Designing a minibinder against a histidine phosphatase family protein

A histidine, set between an arginine and a glycine in the signature motif of its family, marked this site. The target was a histidine phosphatase family protein from Alphaproteobacteria, possibly a single domain of it, and the binder was an 80-residue minibinder. All structures and binding effects described here were computed, and none was measured.

Target sequence: MKRLAILRHGKSSWADAGMDDFERPLSDRGRKAAGRVGEELKARKLHFDLVLASAATRVRETVAGVGEEYKLGPDVRFDDELYGASEEMLLAVIRALPEKMQSALIVGHNPGLEQVVAALTRNDAAGLRDRVEGKFPTAALAVIDLPVEQWEAVEVGVGTIVELIVPRELD

Starting binder: MLFDELLRFLERYRKNGHLSPRDKAEFAKLLEEFEEEFGGDFGSWKRLLNFDDDDDDEDDYFEFLRYMLYMMRKRMRRRR

In silico complex, binder last:
Amino acid sequence: MKRLAILRHGKSSWADAGMDDFERPLSDRGRKAAGRVGEELKARKLHFDLVLASAATRVRETVAGVGEEYKLGPDVRFDDELYGASEEMLLAVIRALPEKMQSALIVGHNPGLEQVVAALTRNDAAGLRDRVEGKFPTAALAVIDLPVEQWEAVEVGVGTIVELIVPRELD
Amino acid sequence: MLFDELLRFLERYRKNGHLSPRDKAEFAKLLEEFEEEFGGDFGSWKRLLNFDDDDDDEDDYFEFLRYMLYMMRKRMRRRR
């Protein structure tokens, strides 16, 4: 059993719409949402052996904001290739995760994140997958249990969403 | 052709920081052209045309536009 979490970055700042998008920072609301994600991870005691994140500024700031509330684990890596990664690229990244890692968090961007969560999972009685297909908003976090012994064996349609955190729906 | 249209739309969006009703109509046209060229069902992405007052609108539109440009550049490279 492997555990994969998917986190979309917090709301971006559009105060300077013309800036380089790779460098676009979080808005104030996005920073607060990142902190709320950290609080929720702490409360639920969700741990990750590896955090793999897009190197875009808004993702770095999301990871930092989460980390202010809750240590994200011993191994946090930033990768330019995750910026705007497609579903296909994300699946390849997941299948290439180090096999010694039992849990991983991927932090990135839609539409790839929303698509990969939907692709990896099946419907269950809780209906969490249906919610993700409706919308996977900024700062949303989905935790997926994958019934595999190795990351390289990950297949579409076999996972179950066991947690869904959407900060703007809290309180 | 479609590539140039997407680039011009992206530049205008970056400059203005919002989508006017005309921009939304242009986006719908670009999405139809993208579907014709690349095939498939982009239904989940078409939700942007619902024009929700959600805080995420700008992030959603921009990330979708960048994805379309990425897919078009990938196809152009394969044809070379």

That histidine was the target's His9. Around it lay basic residues (Arg8, Lys11, Arg29, Arg58, Lys135 and Arg168) and the rings of Trp14, Tyr83 and Pro111. The binder faced them mainly with its fourth helix and the acidic loop before it. Every swap was made in the binder, and each mutant was compared with the baseline, the best design up to that point.

The first mutant combined Asp54→Tyr, Glu58→Tyr and Asp60→Glu. The old residues had all formed salt bridges to the target: Asp54 with Lys135 and Arg168, Glu58 with Lys11, and Asp60 with Arg8 and Lys135. Relative to the baseline, the swaps were predicted to disfavor complex formation. No reliable binding geometry emerged, though removing acids from so basic a surface was a plausible cause.

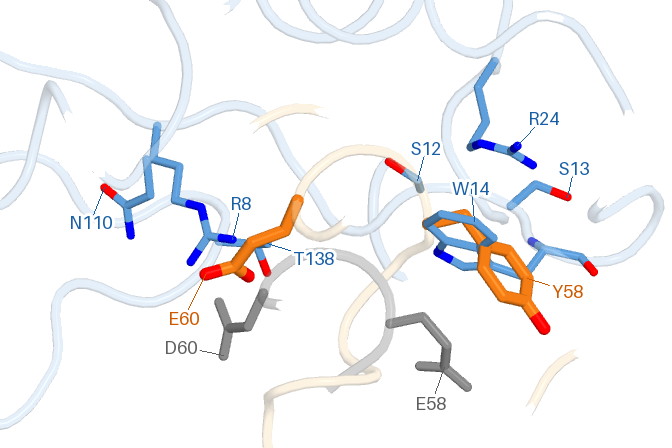
Asp60→Glu and Glu58→Tyr, overlaid on the baseline pose near target Arg8 and Trp14, with old side chains gray, new ones orange and target residues blue. Each close-up shows one of several predicted models, with close polar atoms joined by dashes; some don't hold up in repeat predictions, and the text doesn't count them.

Next came Arg14→Asn, Asn50→Arg and Asp55→Glu. Arg14 had made a backbone hydrogen bond to target Gly18, Asn50 had no lasting partner, and Asp55 had engaged target Lys11 and Arg29. With these swaps, the complex was expected to be more stable, and the mutant became the baseline. Asn14 added hydrogen bonds to target Arg24 and the Met19 backbone, while the longer Glu55 also reached target Arg168. Either gain could have helped, since Arg50 stayed out of the interface.

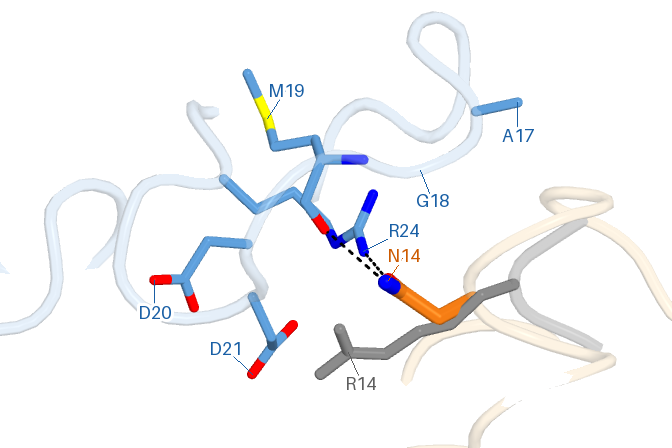
Arg14→Asn beside target Gly18, Met19 and Arg24.

Lys15→Glu, Phe51→Asn and Glu58→Asn followed. Lys15 had grazed target Ala17 and Gly18, Phe51 had no regular contact, and Glu58 had touched target Lys11 and Trp14. This mutant was a better predicted binder than the baseline and replaced it. Asn58 stayed against Trp14 but gave up the salt bridge, which was apparently dispensable. The swapped residues gained no partners, so their contacts did not explain the improvement.

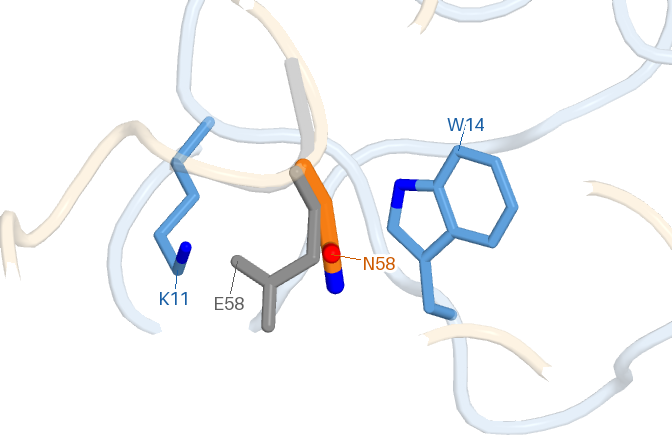
Glu58→Asn near target Lys11 and Trp14.

Another mutant carried Asp54→Leu, Asp59→Pro and Phe62→Val. Asp54 had paired with target Lys135 and Arg168, Asp59 had hydrogen-bonded to target Ser12, and Phe62 had rested on target Trp14 and Asp21. With these in place, predicted binding fell sharply, and the binder could not be placed reliably. Two acids were gone, and proline may also have distorted the helix.

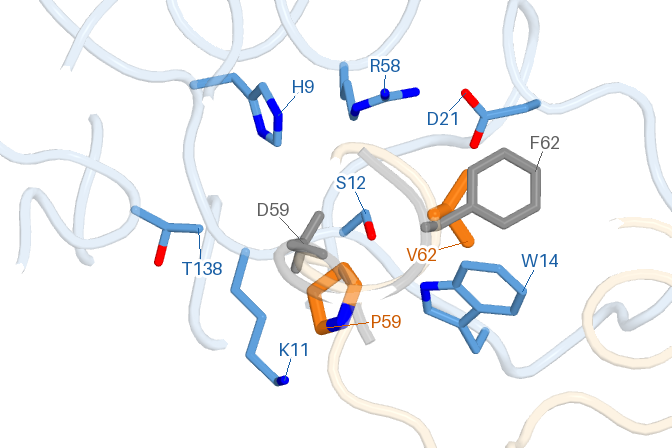
Asp59→Pro and Phe62→Val, overlaid on the baseline pose near target Ser12, Trp14 and Asp21.

His18→Gly was paired with Glu63→Asp. His18 had no steady partner, whereas Glu63 had bridged target Arg8 and Arg58 and hydrogen-bonded to His9, His109 and the Asn110 backbone. The short version was that binding would likely be much worse. Asp63 kept only the salt bridges in this model. The lost hydrogen bonds may have mattered, but so may a loop loosened by glycine.

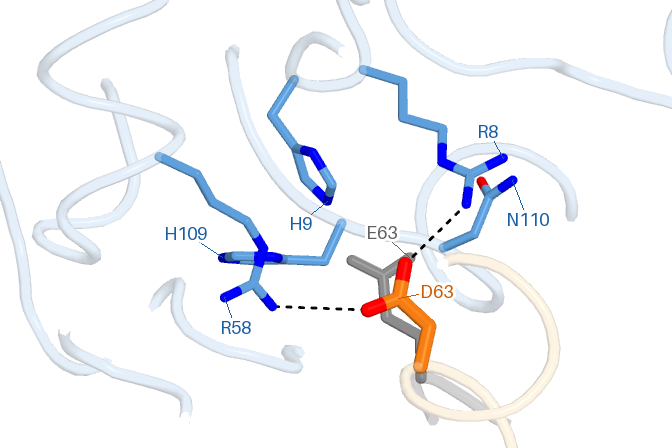
Glu63→Asp among target Arg8, His9, Arg58 and His109.

Asn14→Leu, Glu63→Asp and Tyr67→Met were then combined. Asn14 had hydrogen-bonded to target Met19 and Arg24, Glu63 had sat by the target's histidines, and Tyr67 had leaned on target Pro111. Affinity was estimated to be far below the baseline's, with no dependable pose. Leucine could not replace asparagine's side-chain hydrogen bonds, although the three effects were inseparable.

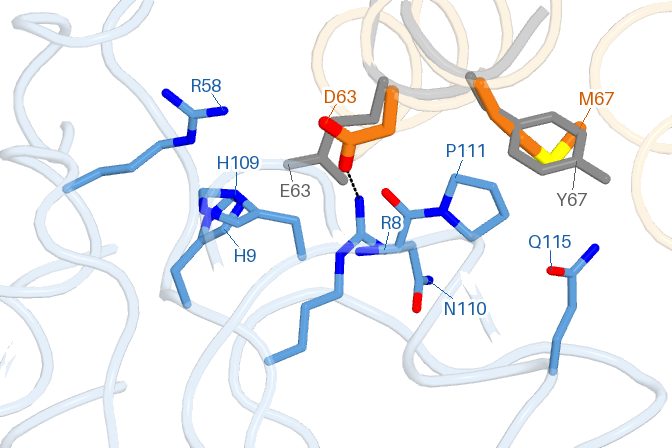
Glu63→Asp and Tyr67→Met near target His9, His109 and Pro111.

Asn16→Ile, Arg47→Leu and Tyr67→Asn came next. Asn16 had brushed target Ala17, Arg47 had engaged target Glu114, Gly134 and Lys135, and Tyr67 had covered target Pro111. Relative to the baseline, the modelled swaps strongly disfavored complex formation. The pose was uncertain, but a lost salt bridge to Glu114 and poorer cover for the proline were possible causes.

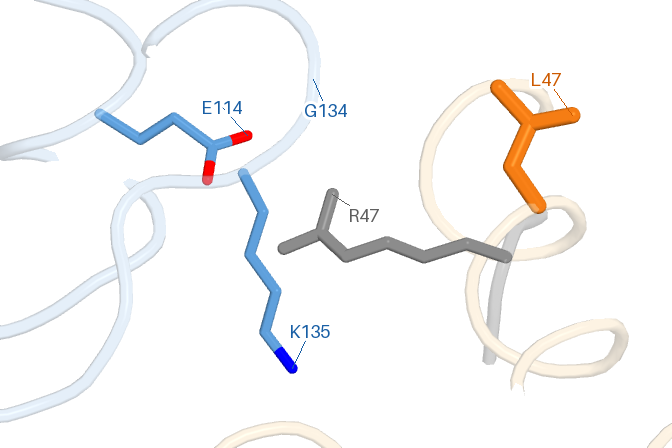
Arg47→Leu beside target Glu114, Gly134 and Lys135.

A further mutant held Trp45→Phe, Asp59→Glu and Tyr67→Phe. Trp45 had lain against target Asn110, Pro111 and Glu114, Asp59 against target His9, Ser12 and Thr138, and Tyr67 against target Pro111. Given these swaps, the complex was expected to be much less stable. Yet Glu59 added a salt bridge to target Arg58, and Phe67 gained target Ser86. Phe45 traded Asn110 and Glu114 for target Gln115, and binder Asp56 lost its bridge to target Lys135. Even conservative swaps may have disturbed a close fit.

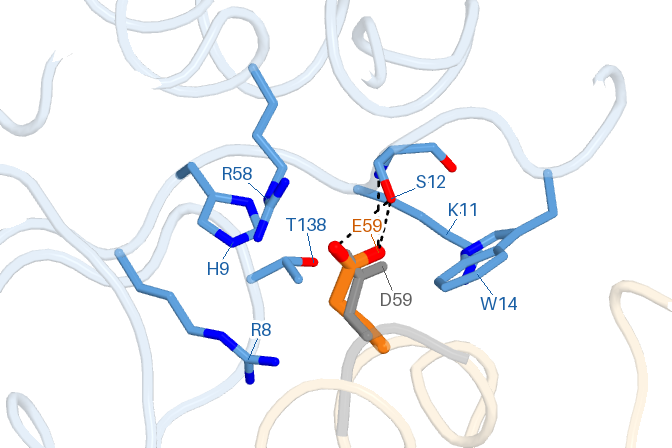
Asp59→Glu near target His9, Ser12 and Arg58.

Asn14→His, Arg47→Gln and Glu55→Asp were tested together. Their predecessors had bonded, respectively, to target Met19 and Arg24, to Glu114 and Gly134, and to Lys11, Arg29 and Arg168. This mutant was a far worse predicted binder than the baseline. His14 lost Arg24, Gln47 lost Glu114, and Asp55 no longer reached Arg168. Each swap removed a polar link, and the losses may have added up.

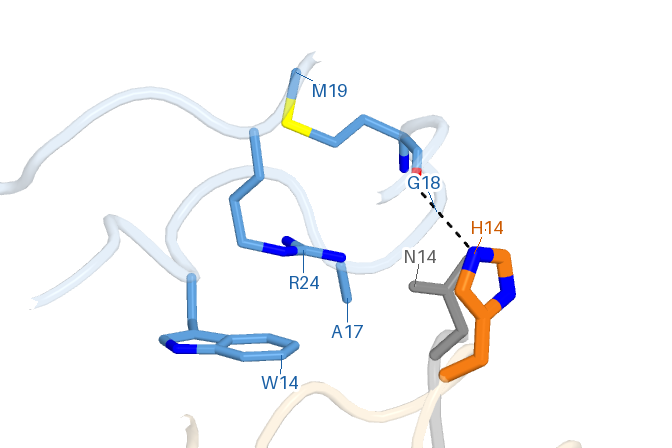
Asn14→His near target Gly18, Met19 and Arg24.

Then came Leu10→Phe, Tyr67→Met and Tyr70→Asn. Leu10 had no stable contact, while the tyrosines had rested on target Pro111 and Ser86, respectively. With these in place, predicted binding rose, and all three were carried forward. Met67 spread across target Gly84, Ser86 and Pro111, Asn70 hydrogen-bonded to the backbone of target Tyr83 and Gly84, and Phe10 skimmed target Asp21. A flexible chain and a small amide probably fitted this loop better than two rings. Met67 had also appeared in a poorer mutant, so its company seemed to matter.

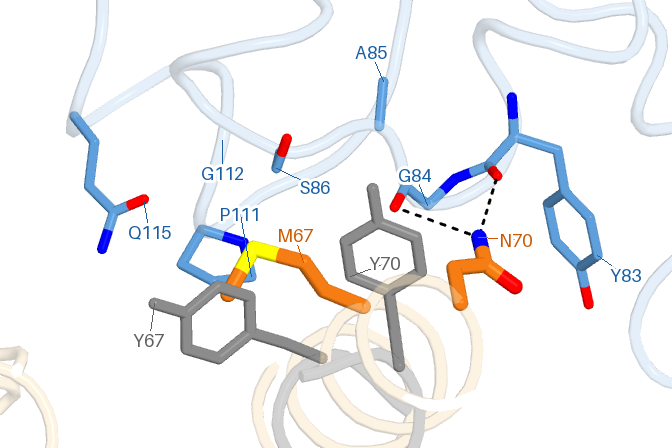
Tyr67→Met and Tyr70→Asn along target Tyr83, Gly84, Ser86 and Pro111.

Ser44→Asp, Asp60→Gln and Arg66→Met formed another set. Ser44 had just reached target Glu114, Asp60 had bridged target Arg8 and Lys135, and Arg66 had lain on target Tyr83. In short, the prediction was much worse binding. Met66 kept Tyr83, but Gln60 retained only a hydrogen bond to Arg8, and Asp44 made no lasting contact. Neutralizing position 60 was a likely cost, as was placing an acid near Glu114.

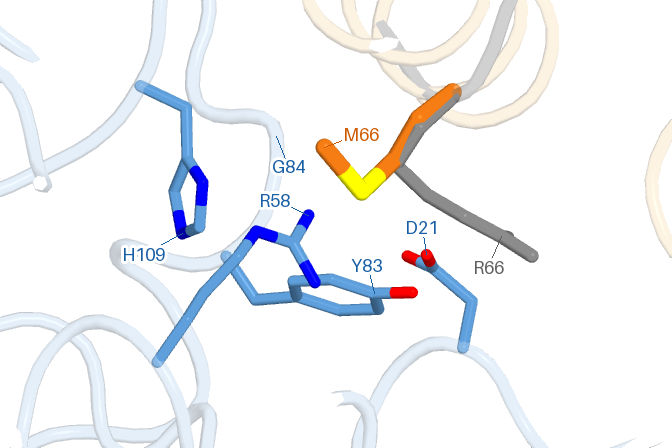
Arg66→Met near target Tyr83 and Gly84.

Phe62→Thr was joined to Glu63→Asp. Phe62 had touched target Trp14, and Glu63 had engaged target Arg8, Arg58, His9, His109 and Asn110. Affinity was estimated to be higher than the baseline's, and both swaps were kept. Thr62 stayed on Trp14 and hydrogen-bonded to target Asp21, its methyl and hydroxyl suiting that mixed surface. Asp63 lost Asn110 but held both arginines and both histidines. Its shorter length was therefore tolerable here, and the earlier losses may have reflected the accompanying swaps or a different baseline.

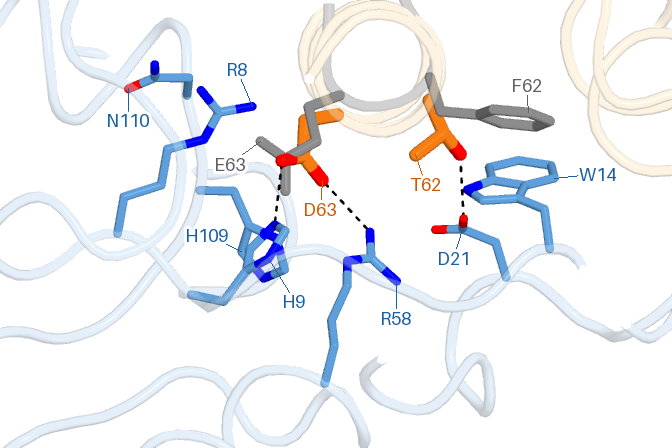
Glu63→Asp and Phe62→Thr near target His9, Trp14, Asp21 and His109.

Asn16→Gln and Leu31→Tyr changed residues with no steady target partners. Relative to the baseline, they were predicted to leave complex formation about the same, and they were not kept. Neither new side chain engaged the target, which probably explained the indifference.

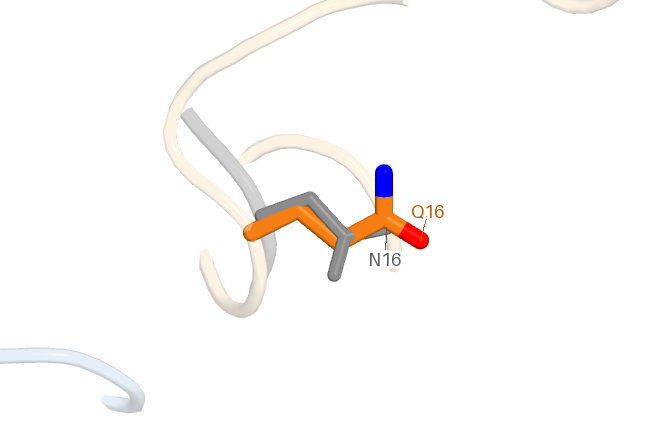
Asn16→Gln, with no target residue close enough to be drawn.

Tyr13→Val, Phe42→Trp and Asp60→Tyr followed. Tyr13 had rested on target Trp14, Phe42 on target Gln115, and Asp60 had paired with target Arg8 and Lys135. With these swaps, the complex was expected to be less stable. Val13 and Trp42 made only glancing contact, and Tyr60 lay against Arg8 without either salt bridge. Looser packing and lost charge probably both contributed.

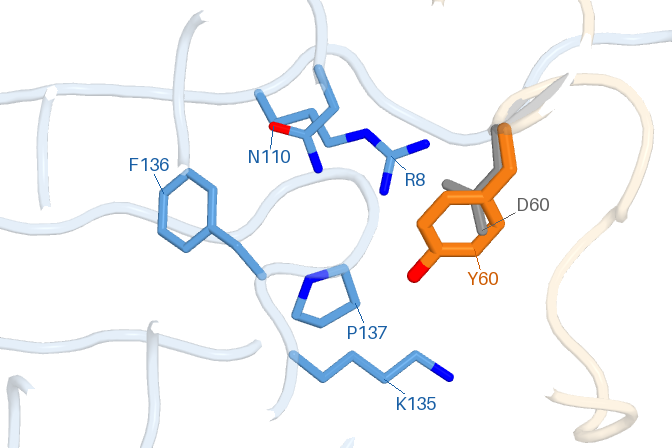
Asp60→Tyr near target Arg8 and Lys135.

Another mutant combined Thr62→Ala, Asp63→Gln and Met72→Leu. Thr62 had contacted target Trp14 and Asp21, Asp63 had held the target's arginines and histidines, and Met72 had no regular partner. It was a far worse predicted binder than the baseline, with no trustworthy pose. Glutamine lacked the charge shared by glutamate and aspartate, and alanine lacked threonine's hydroxyl, so either could have been responsible.

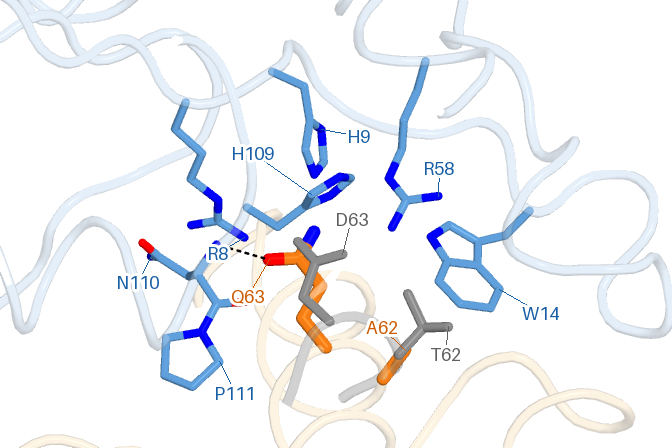
Asp63→Gln and Thr62→Ala near target Arg8, His9, Trp14 and Arg58.

Glu15→Tyr, Asp59→Gln and Met67→Asn were also tried. Glu15 had grazed target Ala17 and Gly18, Asp59 had nestled among target His9, Lys11, Ser12 and Thr138, and Met67 had covered target Gly84, Ser86 and Pro111. With these in place, predicted binding fell steeply, and no clear pose remained. Position 59 may have needed a short acid, and position 67 a larger, less polar side chain.

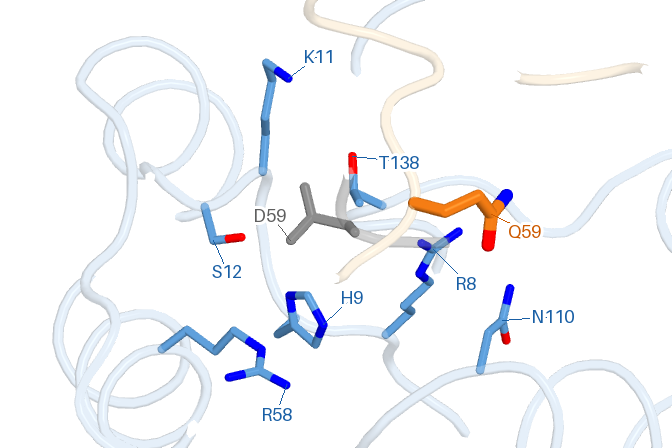
Asp59→Gln among target His9, Lys11, Ser12 and Thr138.

The best design was thus the baseline set by Phe62→Thr and Glu63→Asp. It also carried Leu10→Phe, Arg14→Asn, Lys15→Glu, Asn50→Arg, Phe51→Asn, Asp55→Glu, Glu58→Asn, Tyr67→Met and Tyr70→Asn. Its interface was modelled with confidence, and it was predicted to bind far better than the start.

Final binder: MLFDELLRFFERYNENGHLSPRDKAEFAKLLEEFEEEFGGDFGSWKRLLRNDDDEDDNDDYTDFLRMMLNMMRKRMRRRR

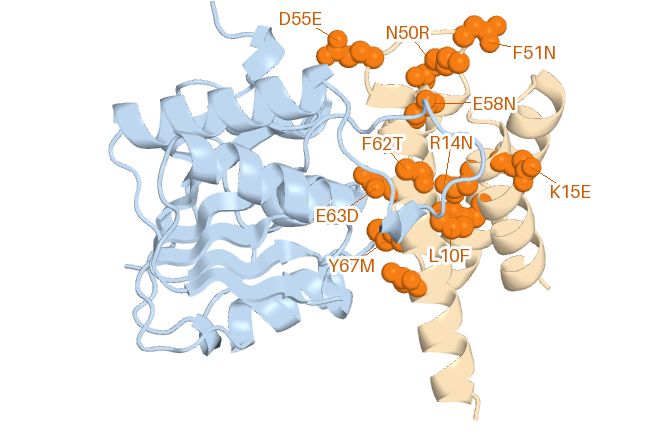
The final complex, with the target pale blue, the binder pale orange and side chains that differ from the start as orange spheres.

No swap was tested alone, so the lessons remained inferences. The predictions favored an acidic core on the binder: an acid at 63 for target Arg8, Arg58 and the histidines, Asp60 for Arg8 and Lys135, Asp59 for Ser12, Glu55 for Arg29 and Arg168, and Asp54 and the unvaried Asp56 for Lys135. Around that core they favored small hydrogen-bonding side chains, with Asn14 at target Arg24, Thr62 at Asp21 and Asn70 at the Tyr83 and Gly84 backbone. Nonpolar cover came from binder Trp45 and Met67 on target Pro111, and from binder Tyr13 on target Trp14. The predictions argued against neutralizing the core acids, lengthening Asp59 or Asp60, replacing Arg47, or putting proline at 59 or asparagine at 67.